The target is a TetR/AcrR family transcriptional regulator C-terminal domain-containing protein from Propionibacteriaceae.

Target sequence: MARITEEDPRYLRVRASLVSALFELAAEVPADEISVSQLASAAGVSRTTFYSHSSSPAQLLADTLVERLAPRLDALADEMTVPGVEYVELWREAYTALLEHVQEHRAVYETLLATSSFTLSSLVQYLESVATRSVDAVVAQFAEPHVTALWRTMAIQQQVRGSIAMIKAWLDTGLADPPDVVIDTYLTLAPPWQLARPDETGHITLRRIRSAQPAAANSS

Starting minibinder sequence: MKGRELTGKEILDLFAEYDRKKAEAFQEIFQEAKKNGMSDSELLNRLWDAVDELDEEFTEKAKELQD

Co-folded model of the target and the binder:
Amino acid sequence: MARITEEDPRYLRVRASLVSALFELAAEVPADEISVSQLASAAGVSRTTFYSHSSSPAQLLADTLVERLAPRLDALADEMTVPGVEYVELWREAYTALLEHVQEHRAVYETLLATSSFTLSSLVQYLESVATRSVDAVVAQFAEPHVTALWRTMAIQQQVRGSIAMIKAWLDTGLADPPDVVIDTYLTLAPPWQLARPDETGHITLRRIRSAQPAAANSS
Amino acid sequence: MKGRELTGKEILDLFAEYDRKKAEAFQEIFQEAKKNGMSDSELLNRLWDAVDELDEEFTEKAKELQD
């Protein structure tokens, strides 16, 4: 038994060391520019040990960011498909989870979004899987057959790119506003199809819910 | 009373009308802000007031079509 499994405490300790070192390095430079030798040395492990965890520092960063985001975001996405739910409230919770995750890893995301990167592409791919579930749930509510494959694909891309634009705008303004204000601002931009849903009687409703506590620290 | 399902054309037409009216309302608000000056807080409130009105109008039109 030469191979360490992912449940082994030693594997987990090494992974924690790699991830800690990686986040420090990735806060300063794009992960695509971090060599395996550099990361392994910073984590106090061999190159061979690194390769038991990932194929590259950029891949390890992508996997780690998704692992931290996915449990909460996937659960919310599943709840949003249940008929009769308070859809806009769950929508706000999902974006809150996304923004809190970005805020927790601010320095990494500032570097990650400054350039095109493998890590960003992988994160986008995850967000596309979430958006696909959301858009397909909307499409299922239309009577046949009035949306095209092009419309569906464009709706998925708009949702993902809108989320990235929201994050980038927030980072570019130095996280000056709390997540609720960021989401309220985004909701003034969101197209109606993202939020319109049938109520319990089947009537299509649209009601954007502004946060209950506006940004009191930003008085004008 | 339960609402009938809207066709995809009907709902897409409602979305298109909403988007057109939103663009017009926002353009007027931004032009007023440029002309008269407007704080960021006041601008956001004006945009939300416009969205609230458009949301109500959308919902009423959808109900009329579904009833």

Every structure and effect described is computed rather than measured, with outcomes resting on how a structure prediction model rates the interface.

The first variant combines the binder mutations E5K and F15Y and is predicted to bind better. In the binder's opening loop, Glu5 rests against target Ala143, whereas Lys5 also reaches Gln141 and Phe142. On helix 1, Tyr15 keeps the phenylalanine's contacts with target Pro192 and Trp193 and exchanges Ala196 for Trp151. Either the broader loop contact or the new aromatic neighbor could account for the gain. Both mutations enter the baseline, the best design so far.

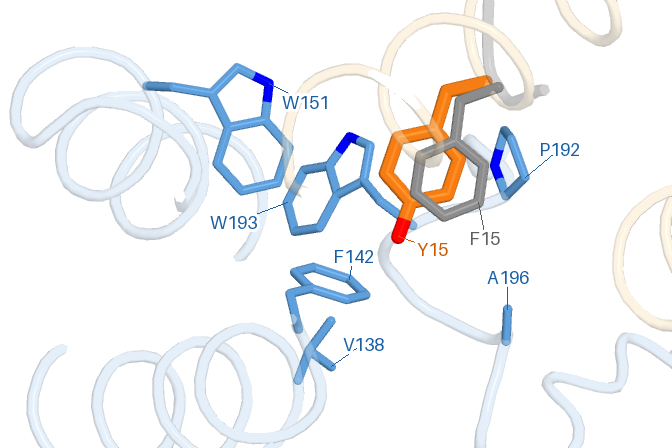
F15Y among target Trp151, Pro192, Trp193 and Ala196, with the old side chain in gray, the new one in orange and target residues in blue. Dashes in these pictures mark polar contacts in a single prediction; the text follows the consensus of the predictions, so the two can differ.

With G8A and D55N, predicted affinity falls. Asp55, on binder helix 2, holds target Arg208 through both a salt bridge and a hydrogen bond to its backbone. Neutral Asn55 bonds to the backbone of target Arg207 instead, and binder Asp52 takes over the salt bridge. On helix 1, Ala8 touches target Phe142 but lacks the glycine's backbone hydrogen bond to Pro145. Either lost interaction may matter, and the baseline stands.

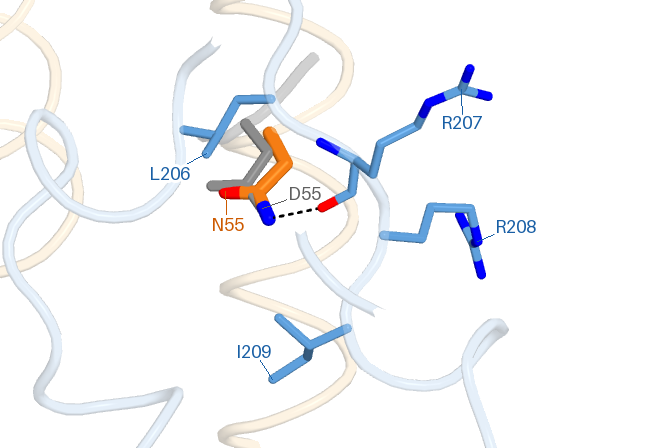
D55N beside target Leu206, Arg207, Arg208 and Ile209.

The pair K63T and D67H ranks lower than the baseline. Both positions, near the binder's C-terminus, face target His203. Thr63 still lies against that ring, as the lysine does, but His67 only grazes it where Asp67 makes a hydrogen bond. The missing bond is a plausible cost, although the shorter side chain at position 63 may contribute.

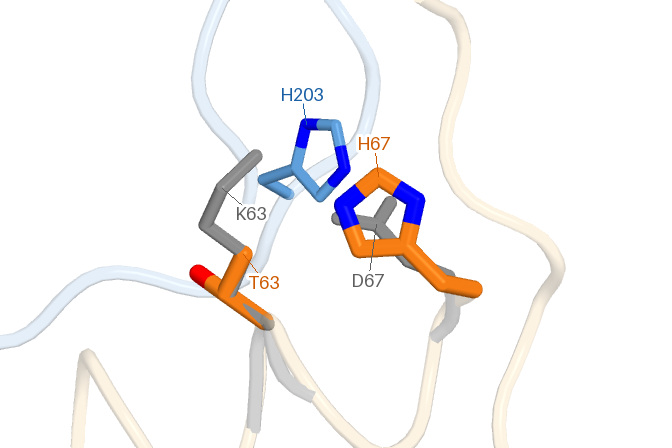
K63T and D67H around target His203.

D19L together with D55Y is predicted to be severely damaging. The model cannot place this variant with confidence, so its contacts are unknown. In the baseline, binder Asp19 only brushes target Pro192, while Asp55 is closely engaged with target Leu206 and Arg208. A bulky, uncharged ring cannot reproduce the salt bridge, which makes position 55 the likelier source of trouble.

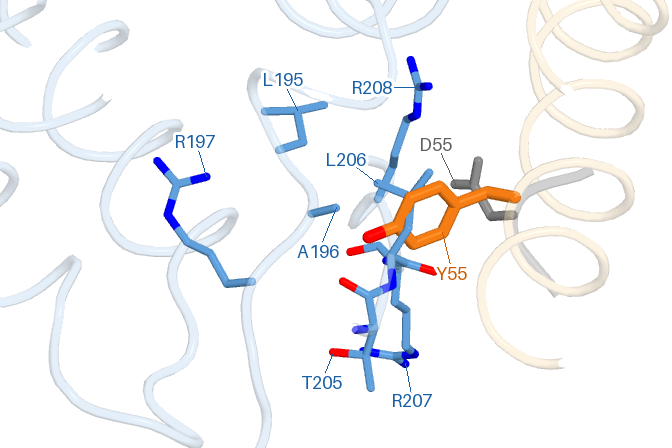
D55Y laid onto the baseline's pose, near target Ala196, Leu206, Arg207 and Arg208.

When K22L accompanies D55N, the variant ranks far lower, and its placement is again uncertain. Binder Lys22, on helix 1, donates hydrogen bonds to the backbone of target Thr188 and Leu189, though it sits near the like charge of Arg208. Leucine would remove that repulsion but also the bonds, while Asn55 would forfeit its salt bridge. Weakening both polar attachments may be more than the interface can bear.

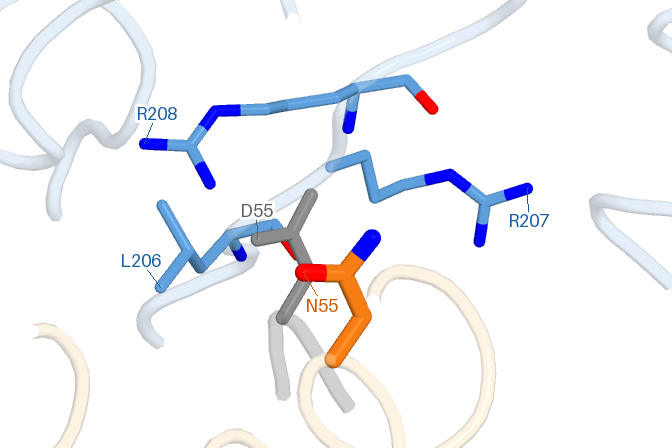
D55N with target Leu206, Arg207 and Arg208.

The helix 1 mutations L12V and Y15W are computed to be unfavorable. Trp15 retains the tyrosine's partners and adds target Val138 and Phe142. The shorter Val12, however, gives up the leucine's hold on target Val147 and Trp151, and binder Thr7 and Gly8 lose touch with target Pro145. The larger ring apparently fails to repay these losses, and may itself displace its neighbors.

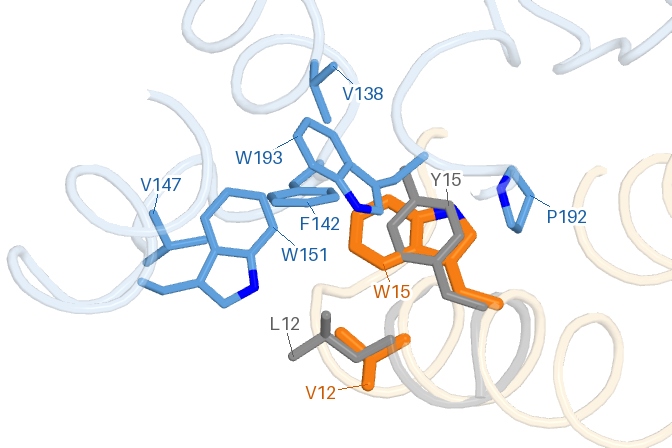
Y15W and L12V amid target Val138, Phe142, Val147, Trp151, Pro192 and Trp193.

A variant carrying L44H and Q66E, both on helix 2, is predicted to bind worse. His44 trades contact with target Thr185 for a hydrogen bond to Gln213. Gln66 bonds to the backbone of target Gly202 and Ile204; Glu66 keeps the Ile204 bond and gains one to His203 but loses Gly202, as might be expected when an amide donor is removed. Backbone bonds from binder Gly3 and Gly8 also disappear, so the cost may be spread widely.

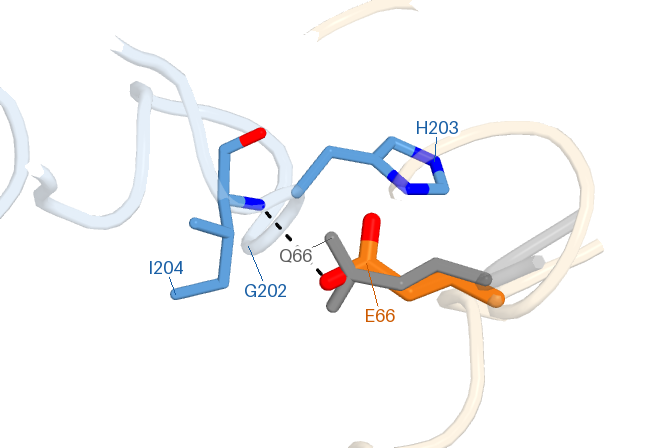
Q66E next to target Gly202, His203 and Ile204.

Predicted affinity falls with Y15F and W48Y. On helix 2, the broad indole of Trp48 spans target Asp184, Leu187, Thr188 and Arg208 through Arg210. Tyr48 hydrogen-bonds to the Asp184 backbone but no longer covers Leu187, Arg208 or Ile209. Binder Phe15, meanwhile, leaves target Trp151 for Phe142. Reduced coverage at position 48 is a reasonable explanation, though it cannot be separated from the reversion at 15.

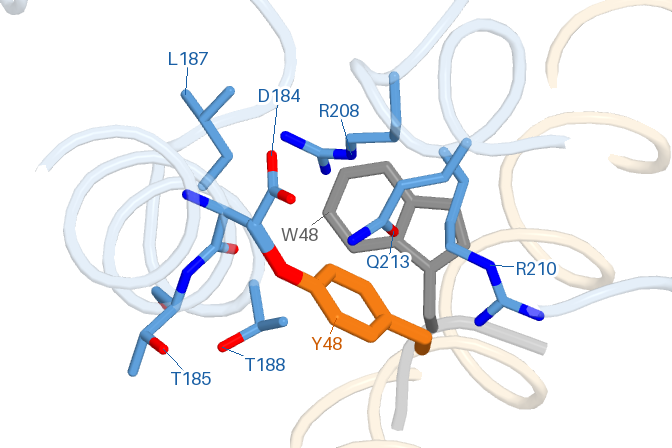
W48Y against target Asp184, Leu187, Thr188, Arg208 and Arg210.

Combining D52E with D55N is computed to be strongly unfavorable. Binder Asp52 pairs with target Arg210, but the longer Glu52 turns to Arg208, and Asn55 retains only its contact with target Leu206. A salt bridge from a neighboring helical turn thus seems a poor substitute for the combined charge pairing and backbone bond of Asp55. The setbacks shared by the D55N variants support this reading, although none isolates the mutation.

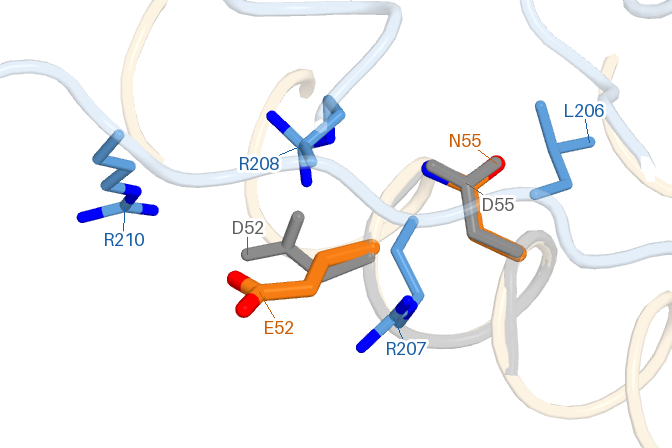
D55N and D52E facing target Leu206, Arg207, Arg208 and Arg210.

The variant with D19W, K22W, D49Q and K63N ranks far below the baseline. Trp19 lies against target Pro191 and Pro192, while Trp22 keeps a backbone bond to target Thr188 and replaces the bond to Leu189 with packing. On helix 2, Gln49 loses the aspartate's salt bridge to target Arg210, and Asn63 stays against target His203. The lost charge pair or the added bulk could be responsible; more aromatic surface does not guarantee a better fit.

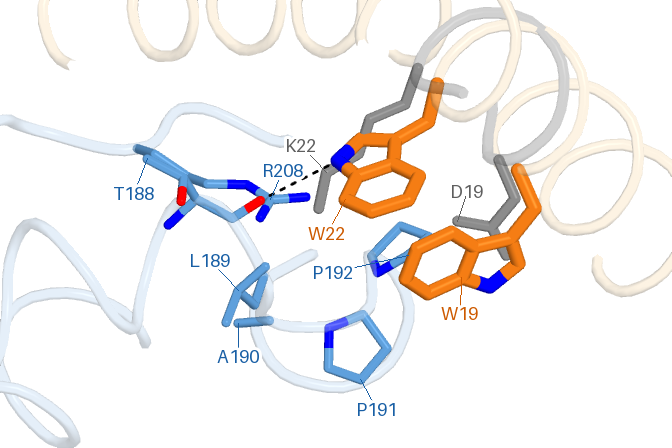
K22W and D19W along target Thr188 through Pro192, with Arg208.

With F26Y, L47F, D49E and A62K, predicted affinity falls steeply. No reliable arrangement of the complex emerges. In the baseline, binder Phe26 and Leu47 both lean on target Thr188, Asp49 pairs with target Arg210, and Ala62 just reaches target Ile204. Every replacement is larger, so crowding is conceivable, but the contacts cannot identify the cause.

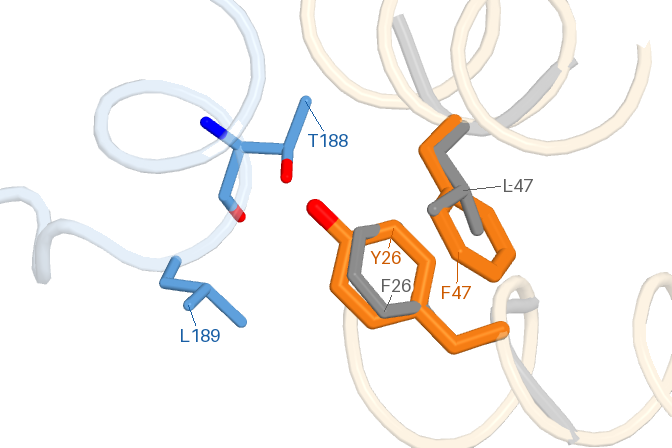
F26Y and L47F laid onto the baseline's pose, beside target Thr188 and Leu189.

The set G3A, D19E, K22Q and N45D is predicted to be advantageous. Ala3 preserves the binder loop's backbone bond to target Thr201 and adds contact with Gly202 and His203, and the longer Glu19 settles against target Pro192. Gln22 bonds to the backbone of target Thr188, though no longer Leu189, and removes a positive charge near Arg208. Asp45 turns a glancing contact with target Arg210 into a salt bridge. A more negative surface plausibly suits these arginines, but no single mutation can claim the gain. All four pass into the baseline.

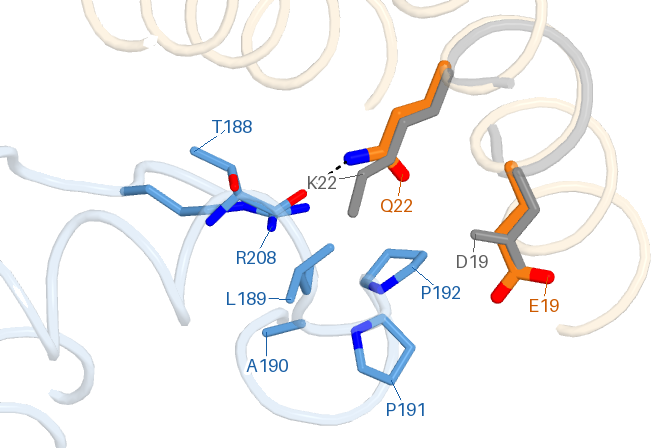
K22Q and D19E near target Thr188, Leu189, Pro192 and Arg208.

Against this new baseline, the variant with K5I and F58Y is predicted to bind much worse. Phe58, on binder helix 2, occupies a nonpolar patch formed by target Ala196, Ile204 and Leu206. Tyr58 exchanges Ile204 for target Pro192, which loses its contact with binder Glu19. The hydroxyl may be hard to accommodate here, although Ile5 also gives up the lysine's contact with target Gln141.

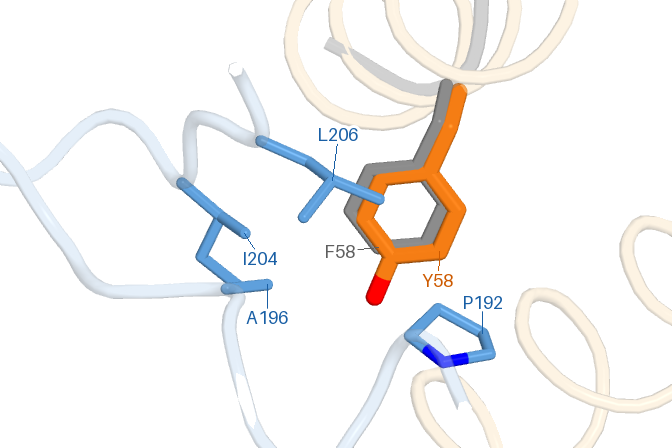
F58Y among target Pro192, Ala196, Ile204 and Leu206.

A3E paired with V51S ranks much lower. Glu3 maintains the backbone bond to target Thr201 but loses contact with Gly202. On helix 2, Val51 rests against target Arg208, which the small, polar Ser51 scarcely reaches. Arginine offers a hydrocarbon stem as well as a charge, so the loss of nonpolar support may explain part of the decline.

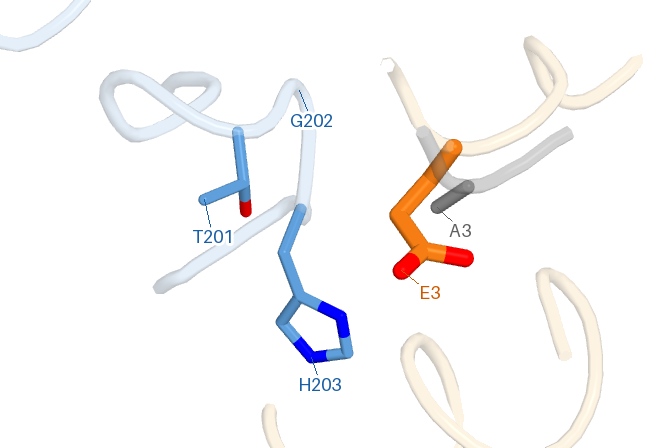
A3E alongside target Thr201, Gly202 and His203.

Together, A3N and W48S are predicted to be highly damaging. Of the tryptophan's extensive footprint on the target, Ser48 keeps only Arg210, and that arginine's salt bridge passes from binder Asp45 to Asp52. Asn3 retains the backbone bond to target Thr201 without the alanine's packing. Removal of the indole is probably the larger loss, in keeping with the earlier variant bearing Tyr48.

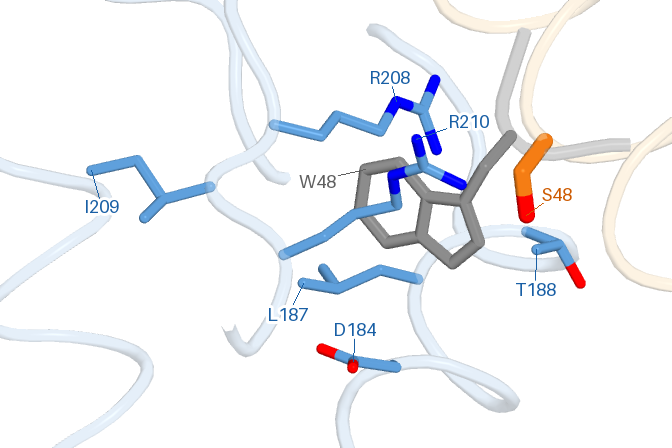
W48S with target Asp184, Leu187, Thr188 and Arg208 through Arg210.

With I11M and F26E, predicted affinity rises. On helix 1, the longer, flexible Met11 keeps the isoleucine's contact with target Phe142 and extends to Ile204, linking two target segments far apart in sequence. Glu26 only skims target Thr188 and Leu189, where Phe26 lies against Thr188, so its contacts offer no reason for a gain. Binder Lys2 and Leu44 also pick up target Thr201 and Asp184, respectively. The methionine's reach is an attractive but unproven explanation, and both mutations are kept.

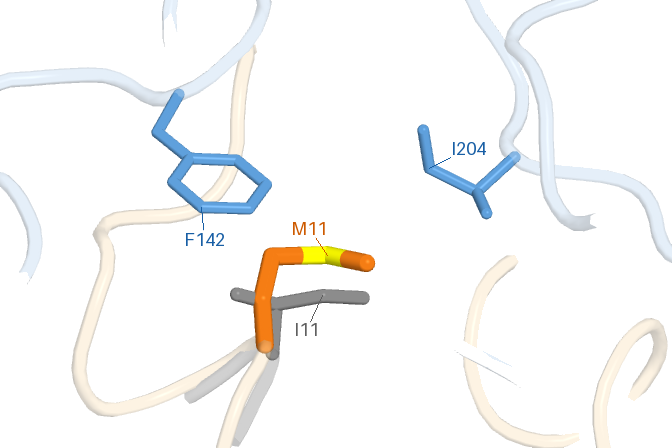
I11M with target Phe142 and Ile204.

This variant is the best overall. It carries G3A, E5K, I11M, F15Y, D19E, K22Q, F26E and N45D, ranks far higher than the starting design, and has a confidently predicted interface.

Final sequence: MKARKLTGKEMLDLYAEYERKQAEAEQEIFQEAKKNGMSDSELLDRLWDAVDELDEEFTEKAKELQD

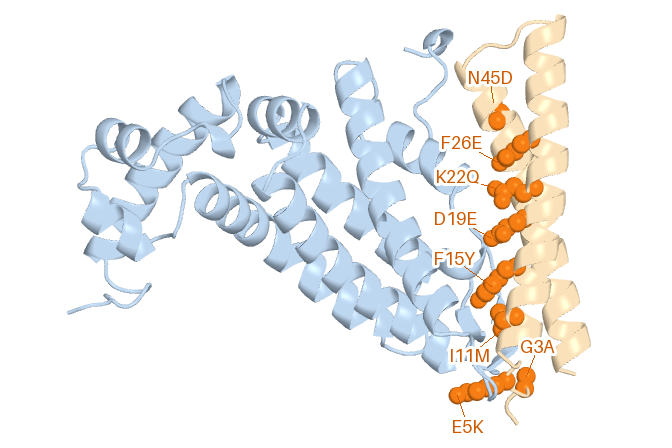
The whole final complex, with the target in pale blue, the binder in pale orange and side chains that differ from the start as orange spheres.

The predictions favor a binder that combines fitted nonpolar side chains with hydrogen bonds to the target's backbone, although mutations always came in groups and each positional preference is an inference. On helix 2, they favor a broad tryptophan at 48, a nonpolar valine at 51 and an aspartate at 55, all gathered around target Arg208. Acidic side chains such as binder Asp45 suit target Arg210, and phenylalanine at 58 suits the patch of target Ala196, Ile204 and Leu206.

On helix 1, the favored pattern is long hydrophobic side chains at 11 and 12 and tyrosine at 15, together covering target Phe142, Val147, Trp151, Pro192 and Trp193, followed by glutamate at 19 and a neutral hydrogen bond donor at 22. At the binder's ends, a small Ala3 and the polar Gln66 and Asp67 hold the target's Thr201 to Ile204 segment, while Lys5 reaches target Gln141. The predictions argue against removing the charge at 55, shrinking 12, 48 or 51, adding a hydroxyl at 58, or placing bulky hydrophobic groups at 19 and 22.